User: The target is a YbjN domain-containing protein from Butyricicoccus, possibly just one domain of it: MNQSAEAFIERLQRHDIKYMENPQPDGSHYVAVELAGNDGSLYNVVMVFGADGTEFRIRIFQLGKVPKDRVRPMLRTLNEINEAYAWLRFYIDSDSEVAAAMDAVITPGTAARVCWEMLRRAFSVLDEVQAKIDGVLK

The starting design is a 94-residue minibinder: NFVKEKKEEIEKLKKKLQEIFFFVENGVDDFIDEMFEEVAKITKILRKMYKEIQKALKEGPSEDLEELAEILQDVRLFAAFVYTQLKFARKKNQ

Modelled complex:
């Protein structure tokens, strides 16, 4: 059992947040949640807990498919976002999609508080920058 | 009609995701690239359906459309869940 993941899931349950989970044979643990932005946008956020309970990763994929002629303006916009905001890093991934990521060091004793706070901060940044990303793809 | 057709489409996509997830659940797979490409196609189809359903809700909300939107949202979260796990599995195998 991944104690860090279990502690965080208990926090999600306390807040009545619907989630999916997949414990892996190697001890790592995936958790996914849906978050609703202020404008009704829906974000599917996947979190990964490392097998030894010390690593926490947030991954948000497919924030927008980037056609070849929009790559350069998107890189400029993402660079500006990455300078202006903390917590999440944004990039164009190898599948030509805008993605966001965060990583933290945790322990089983800190996981519930730290992972909850990181999720909250990641959501806040995502909700603030989504329109900028969408605007480049228009 | 529209709601029924979309429900049937979503169920077919959900079944395919469940079949793929069976392999992902165990953390090992010889067909990671193929499964990833299939899930990526499914995510694109679901994204298009989301836009169609949101447009229909703006034009005339109904209990049937709201239920359809909820079902779609659940499957989209599941698709993102499977997509992400396959993306990590691809990197591990590279």
């Amino acid at each position: 059992m991944n104690q860090s993941a279990e502690a965080f899931i208990e926090r999600l349950q306390r807040h009545d947040i619907k989630y999916m989970e997949n414990p892996q044979p190697d001890g790592s643990h995936y958790v996914a949640v849906e978050l609703a932005g202020n404008d009704g946008s829906l974000y599917n956020v996947v979190m990964v807990f490392g097998a030894d309970g010390t690593e926490f990763r947030i991954r948000i994929f497919q924030l927008g498919k980037v056609p070849k002629d929009r790559v350069r303006p998107m890189l400029r916009t993402l660079n500006e976002i990455n300078e202006a905001y903390a917590w999440l890093r944004f990039y164009i991934d190898s599948d030509s999609e805008v993605a966001a990521a965060m990583d933290a060091v945790i322990t089983p004793g800190t996981a519930a508080r730290v992972c909850w706070e990181m999720l909250r901060r990641a959501f806040s940044v995502l909700d603030e920058v989504q329109a900028k990303i969408d605007g480049v793809l228009k | 009609n529209f709601v029924k057709e979309k429900k049937e489409e979503i169920e077919k996509l959900k079944k395919k995701l469940q079949e793929i997830f069976f392999f992902v659940e165990n953390g090992v797979d010889d067909f990671i690239d193929e499964m990833f490409e299939e899930v990526a196609k499914i995510t694109k189809i679901l994204r298009k359906m989301y836009k169609e359903i949101q447009k229909a809700l703006k034009e005339g909300p109904s209990e049937d459309l709201e239920e359809l939107a909820e079902i779609l949202q659940d499957v989209r979260l599941f698709a993102a869940f499977v997509y992400t796990q396959l993306k990590f599995a691809r990197k591990k195998n590279q």

How does it sit on the target?

Expert: All structures and binding effects here are computed, and none is measured. The binder lays its third helix across the target's strands. Binder Leu77 and Phe81 lie around target Met20 and Ala32, while binder Tyr83, Thr84 and Phe88 cover a patch including target Val46, Val48 and Phe61. From the second helix, binder Thr43 hydrogen-bonds to target Gln62, and binder Arg47 pairs with target Glu97. This design is the first template, the best so far, against which a candidate is judged.

User: How do the binder substitutions arginine 47 to threonine and glutamine 73 to histidine affect recognition of the target?

Expert: Predicted recognition suffers greatly, so the template stays. His73 trades contact with target Leu42 for Lys18 and Glu34, hydrogen-bonding to the latter. The short, neutral Thr47 loses the salt bridge to target Glu97 and finds no lasting partner, which may outweigh that gain.

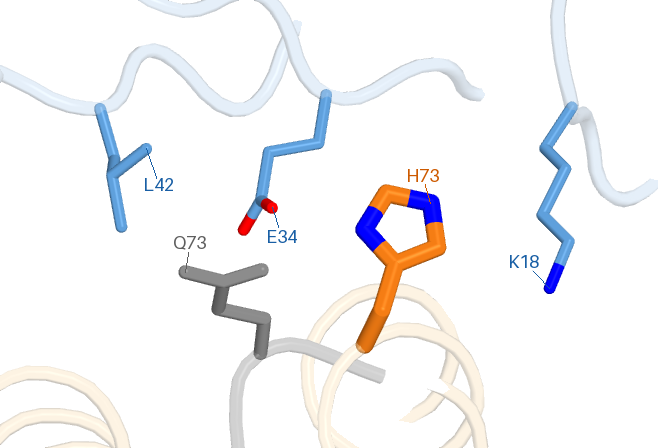
Glutamine 73 to histidine, with the old side chain gray, the new one orange, and target Lys18, Glu34 and Leu42 blue. Here and below, any dashes link polar atoms that lie close in one sampled model; the text counts only contacts that most of the models share.

User: What would you expect from glutamine 73 to tyrosine, arginine 76 to alanine and phenylalanine 81 to histidine?

Expert: Probably stronger binding, and this candidate becomes the template. Tyr73 keeps target Leu42, adds Lys18 and Glu34, and hydrogen-bonds to the Glu34 backbone. Position 76 is marginal before and after, while His81 retains only target Met20 from a broad patch. Binder Lys51 also gains a salt bridge to target Asp39. The tyrosine's reach plausibly helps, though the substitutions share the credit.

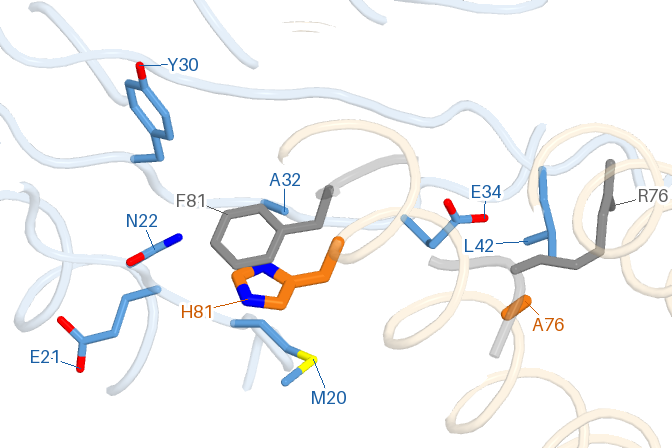
Phenylalanine 81 to histidine and arginine 76 to alanine, with target Met20, Asn22, Glu34 and Leu42.

User: What do threonine 43 to asparagine, tyrosine 83 to aspartate and phenylalanine 88 to lysine do to the strength of the complex?

Expert: They are predicted to weaken it greatly, and no reliable binding arrangement emerges. In the template, Thr43 bonds to target Gln62, and both rings rest against target Phe61. Putting charges on that nonpolar surface is a likely problem.

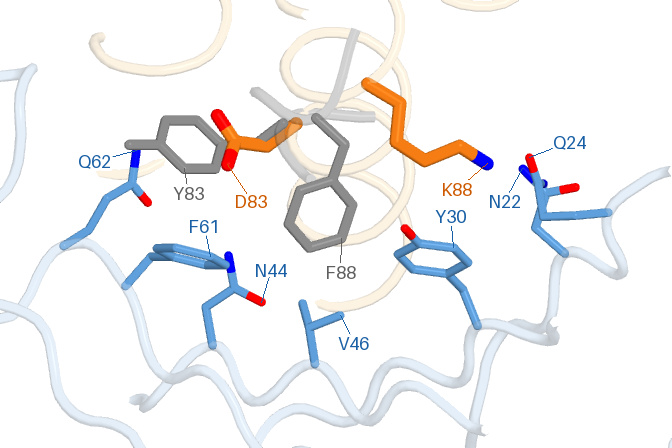
Phenylalanine 88 to lysine and tyrosine 83 to aspartate, with target Tyr30, Phe61 and Gln62.

User: How does recognition respond to lysine 51 to asparagine with phenylalanine 88 to valine?

Expert: It falls sharply in the prediction. Asn51 replaces the salt bridge to target Asp39 with a backbone hydrogen bond. The smaller Val88 keeps target Tyr30 but no longer reaches Val48 or Phe61. Either loss could be responsible.

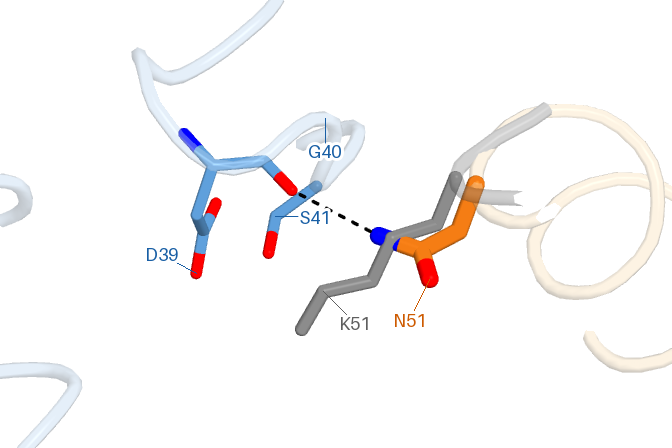
Lysine 51 to asparagine, with target Asp39, Gly40 and Ser41.

User: Would you expect phenylalanine 31 to lysine and tyrosine 73 to phenylalanine to alter binding?

Expert: Probably not, and the template is unchanged. Position 31, in a binder loop, makes no lasting contact either way. Phe73 loses the hydrogen bond but still lies against target Lys18, Glu34 and Leu42, suggesting that the ring matters more than the hydroxyl.

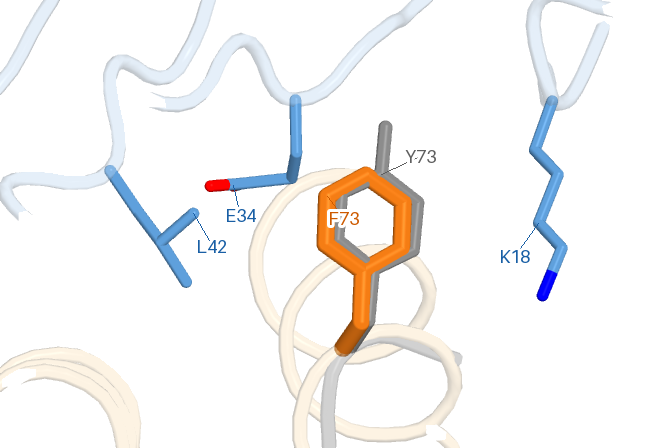
Tyrosine 73 to phenylalanine, with target Lys18, Glu34 and Leu42.

User: What happens to the complex with lysine 58 to arginine, alanine 76 to leucine and phenylalanine 88 to tyrosine?

Expert: It is predicted to be much weaker. Arg58, like the lysine, only grazes the target, and Leu76 settles against target Leu42. Tyr88 keeps target Tyr30 but loses Val48 and Phe61, perhaps because its hydroxyl suits that greasy patch poorly. Binder Thr43 also loses its bond to target Gln62.

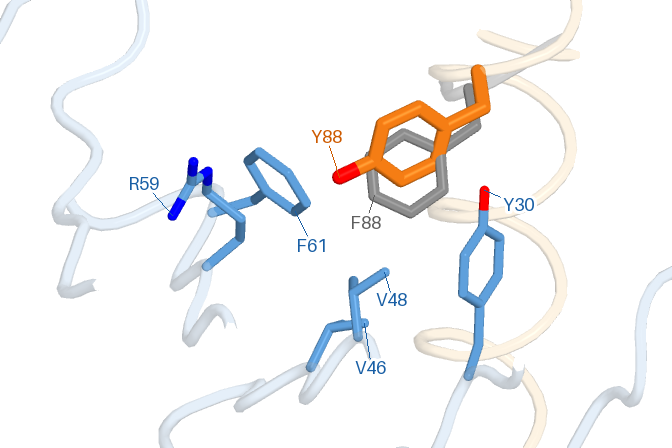
Phenylalanine 88 to tyrosine, with target Tyr30, Val48 and Phe61.

User: Can you explain the effect on recognition of lysine 44 to phenylalanine, histidine 81 to tyrosine and tyrosine 83 to threonine?

Expert: Modelled recognition suffers. Tyr81 adds contact with target Asn22 and a bond to the Glu21 backbone. However, Phe44 forfeits the lysine's salt bridge to target Glu97, and the small Thr83 gives up target Phe61, as does binder Phe88. Those losses appear to dominate.

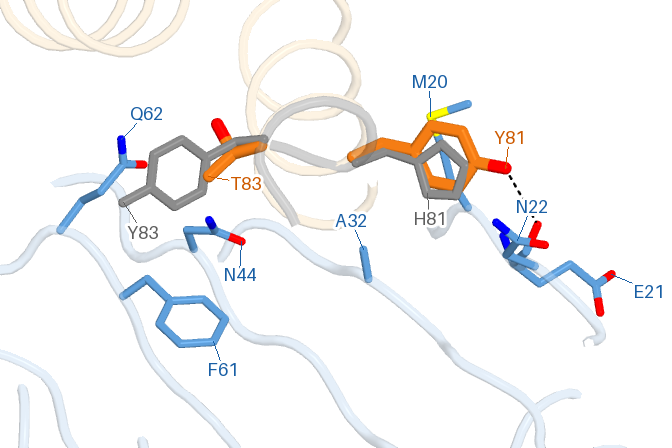
Histidine 81 to tyrosine and tyrosine 83 to threonine, with target Glu21, Asn22, Phe61 and Gln62.

User: What would alanine 40 to phenylalanine, leucine 77 to proline and phenylalanine 88 to tyrosine do to binding?

Expert: Probably weaken it severely. Phe40 meets target Gln62 and Glu97 but loses the backbone bond to Gln62. Pro77 lets go of target Lys18 and Met20, and proline tends to disrupt helices. Tyr88 again misses target Val48 and Phe61.

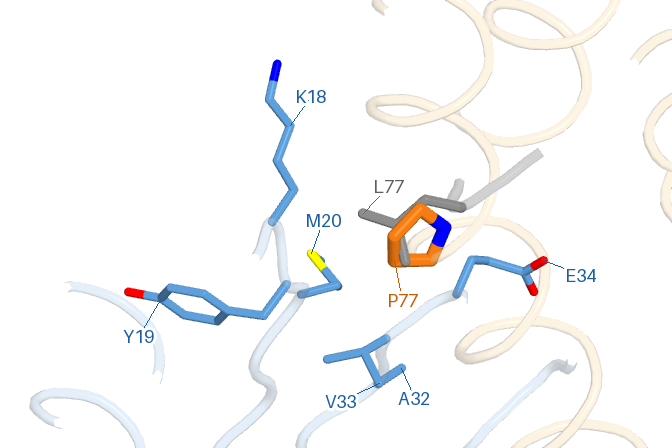
Leucine 77 to proline, with target Lys18, Tyr19, Met20, Val33 and Glu34.

User: How is the complex's strength affected by phenylalanine 36 to serine, arginine 47 to methionine and histidine 81 to tyrosine?

Expert: The prediction is a weaker complex. Ser36 loses contact with target Asp95. Met47 only brushes the target and cannot make arginine's hydrogen bond to the target's Gln62 backbone. Tyr81 gains the same contacts as before, evidently without compensating.

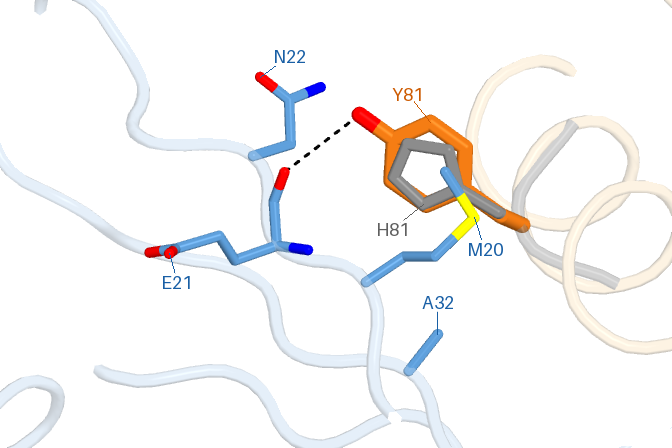
Histidine 81 to tyrosine, with target Met20, Glu21 and Asn22.

User: How well is the target recognised with alanine 80 to phenylalanine and threonine 84 to valine?

Expert: Predicted recognition improves, making this candidate the template. Where alanine met only target Glu34 and Asn44, Phe80 spreads over Ala32, Asn44, Val45, Val46 and Phe61. Val84 swaps a hydroxyl for a methyl, keeping target Val46 and adding Tyr30. Together they seem to fill a largely nonpolar space on the strands.

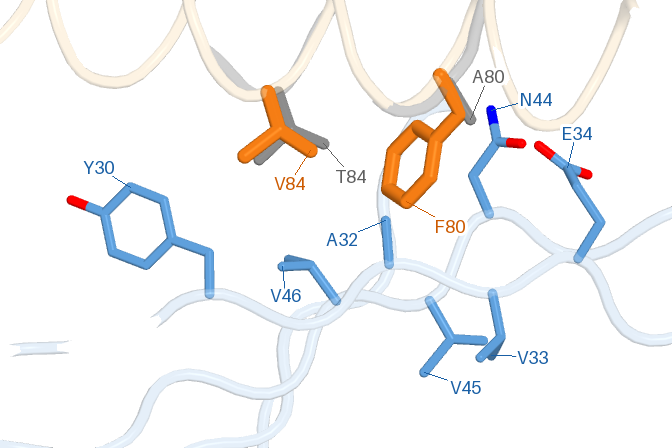
Alanine 80 to phenylalanine and threonine 84 to valine, with target Tyr30, Ala32, Asn44 and Val46.

User: What do you expect of arginine 47 to glutamate, alanine 76 to lysine and glutamine 85 to histidine?

Expert: Probably weaker binding. Lys76 gains a salt bridge to target Glu34 and a hydrogen bond to Asn44, and His85 preserves the bond to target Asn22. The likely cost is Glu47, which abandons arginine's bonds to target Gln62 and brings negative charge to an already acidic surface.

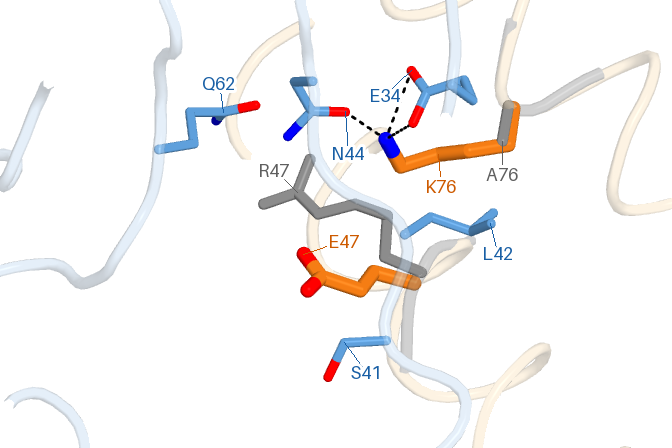
Arginine 47 to glutamate and alanine 76 to lysine, with target Glu34, Leu42, Asn44 and Gln62.

User: What do lysine 14 to leucine, arginine 47 to lysine and histidine 81 to phenylalanine do to the complex?

Expert: Nothing notable is predicted, so the template stands. Position 14 stays clear of the target, and Phe81 adds target Glu21 and Asn22 to its Met20 contact. Lys47 bonds to the backbone of target Leu42 and Gln62, suggesting that another long, positive donor can stand in for arginine.

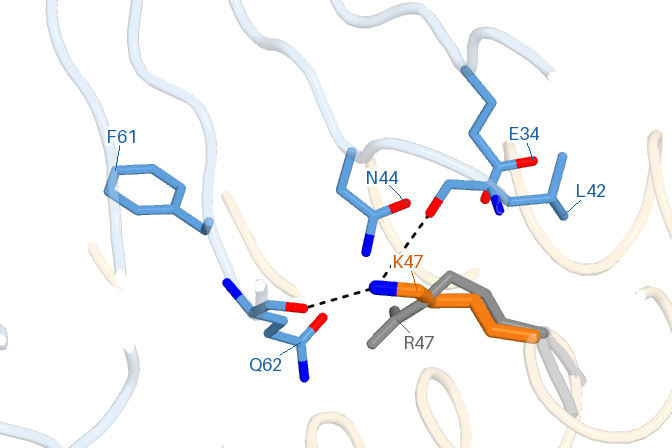
Arginine 47 to lysine, with target Leu42, Asn44 and Gln62.

User: Does recognition change with glutamine 54 to isoleucine and glutamate 67 to lysine?

Expert: Computed recognition looks essentially the same, and neither is kept. Ile54 rests on target Gly40 just as glutamine does, and position 67 has no lasting partner with either charge.

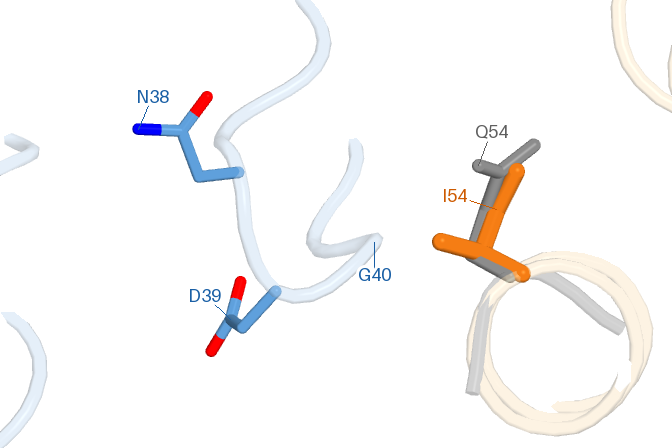
Glutamine 54 to isoleucine, with target Asn38, Asp39 and Gly40.

User: How would you expect binding to respond to threonine 43 to histidine, arginine 47 to leucine and arginine 90 to tyrosine?

Expert: It probably weakens. His43 keeps a bond to target Gln62 and adds others to Glu34 and Asn44. But Leu47 retains only target Leu42, and Tyr90 loses the salt bridge to target Asp95. Removing both positive charges may cost more than the histidine supplies.

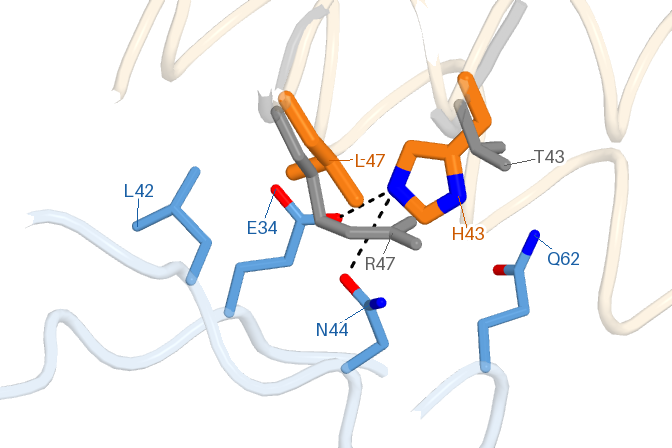
Arginine 47 to leucine and threonine 43 to histidine, with target Glu34, Leu42, Asn44 and Gln62.

User: What do lysine 51 to arginine and leucine 77 to glutamine do to the strength of the complex?

Expert: They weaken it in the prediction. Arg51 keeps the charge yet loses the salt bridge to target Asp39. Gln77 bonds to the backbone of target Lys18 but gives up Ala32 and Val33, nonpolar neighbours that presumably suit leucine better.

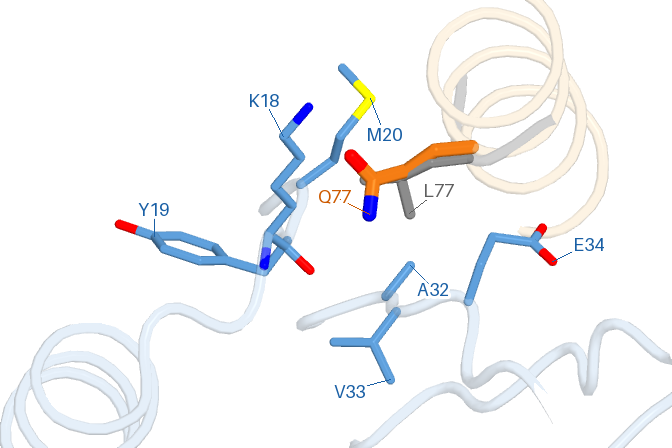
Leucine 77 to glutamine, with target Lys18, Met20, Ala32 and Val33.

User: What is the effect on recognition of alanine 76 to leucine with leucine 77 to phenylalanine?

Expert: Predicted recognition suffers greatly. Local contacts do not explain it: Leu76 rests on target Leu42, and Phe77 keeps all the leucine's partners. Farther off, binder Ala40 and Thr43 lose their bonds to target Gln62, and binder Lys44 its salt bridge to target Glu97, so the added bulk may shift the binder.

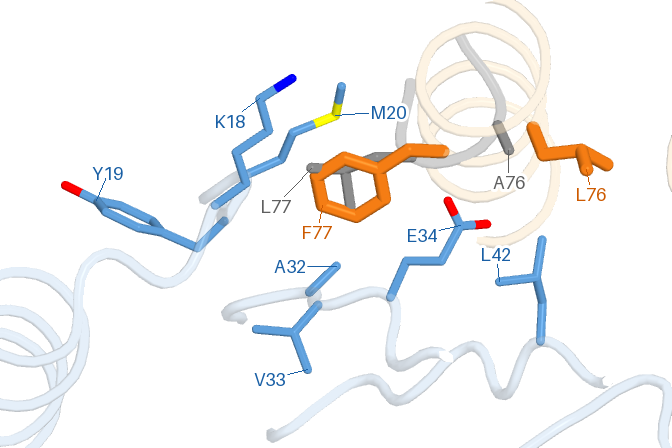
Leucine 77 to phenylalanine and alanine 76 to leucine, with target Met20, Ala32, Glu34 and Leu42.

User: Which design comes out best overall?

Expert: The template carrying Tyr73, Ala76, Phe80, His81 and Val84: NFVKEKKEEIEKLKKKLQEIFFFVENGVDDFIDEMFEEVAKITKILRKMYKEIQKALKEGPSEDLEELAEILYDVALFAFHVYVQLKFARKKNQ

It is predicted to bind far better than the starting design, with a confidently modelled interface.

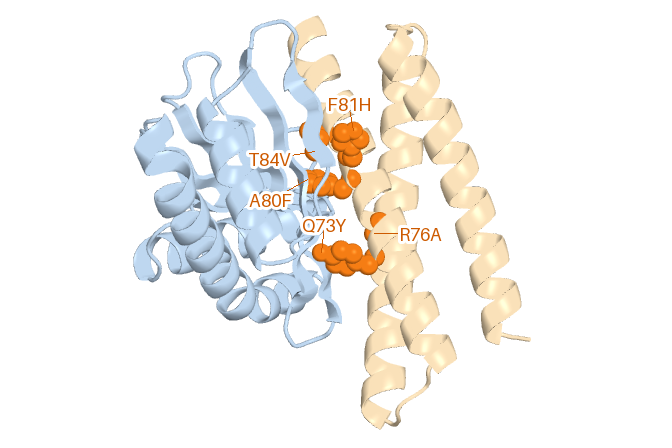
The whole final complex, with the target pale blue, the binder pale orange and the side chains that differ from the start as orange spheres.

User: What does this target want from a binder?

Expert: The predictions favor a nonpolar face on the third helix: leucine at 77 over target Met20, Ala32 and Val33, phenylalanine at 80 with valine at 84 around target Val46, and tyrosine at 83 and phenylalanine at 88 against target Phe61. Binder position 73 suits tyrosine or phenylalanine, and 81 tolerates histidine or phenylalanine.

Around that core, they favor arginine or lysine at 47, bonding to target Gln62 alongside binder Thr43, and positive side chains facing acids: binder Lys51 to target Asp39, binder Lys44 to target Glu97, and binder Lys87 and Arg90 to target Asp95.

They disfavor uncharged or acidic residues at 47, replacing Leu77 or Phe88 even with other nonpolar or aromatic residues, shrinking Tyr83, and possibly enlarging Ala76. Since every candidate combines substitutions, each single-position preference remains an inference.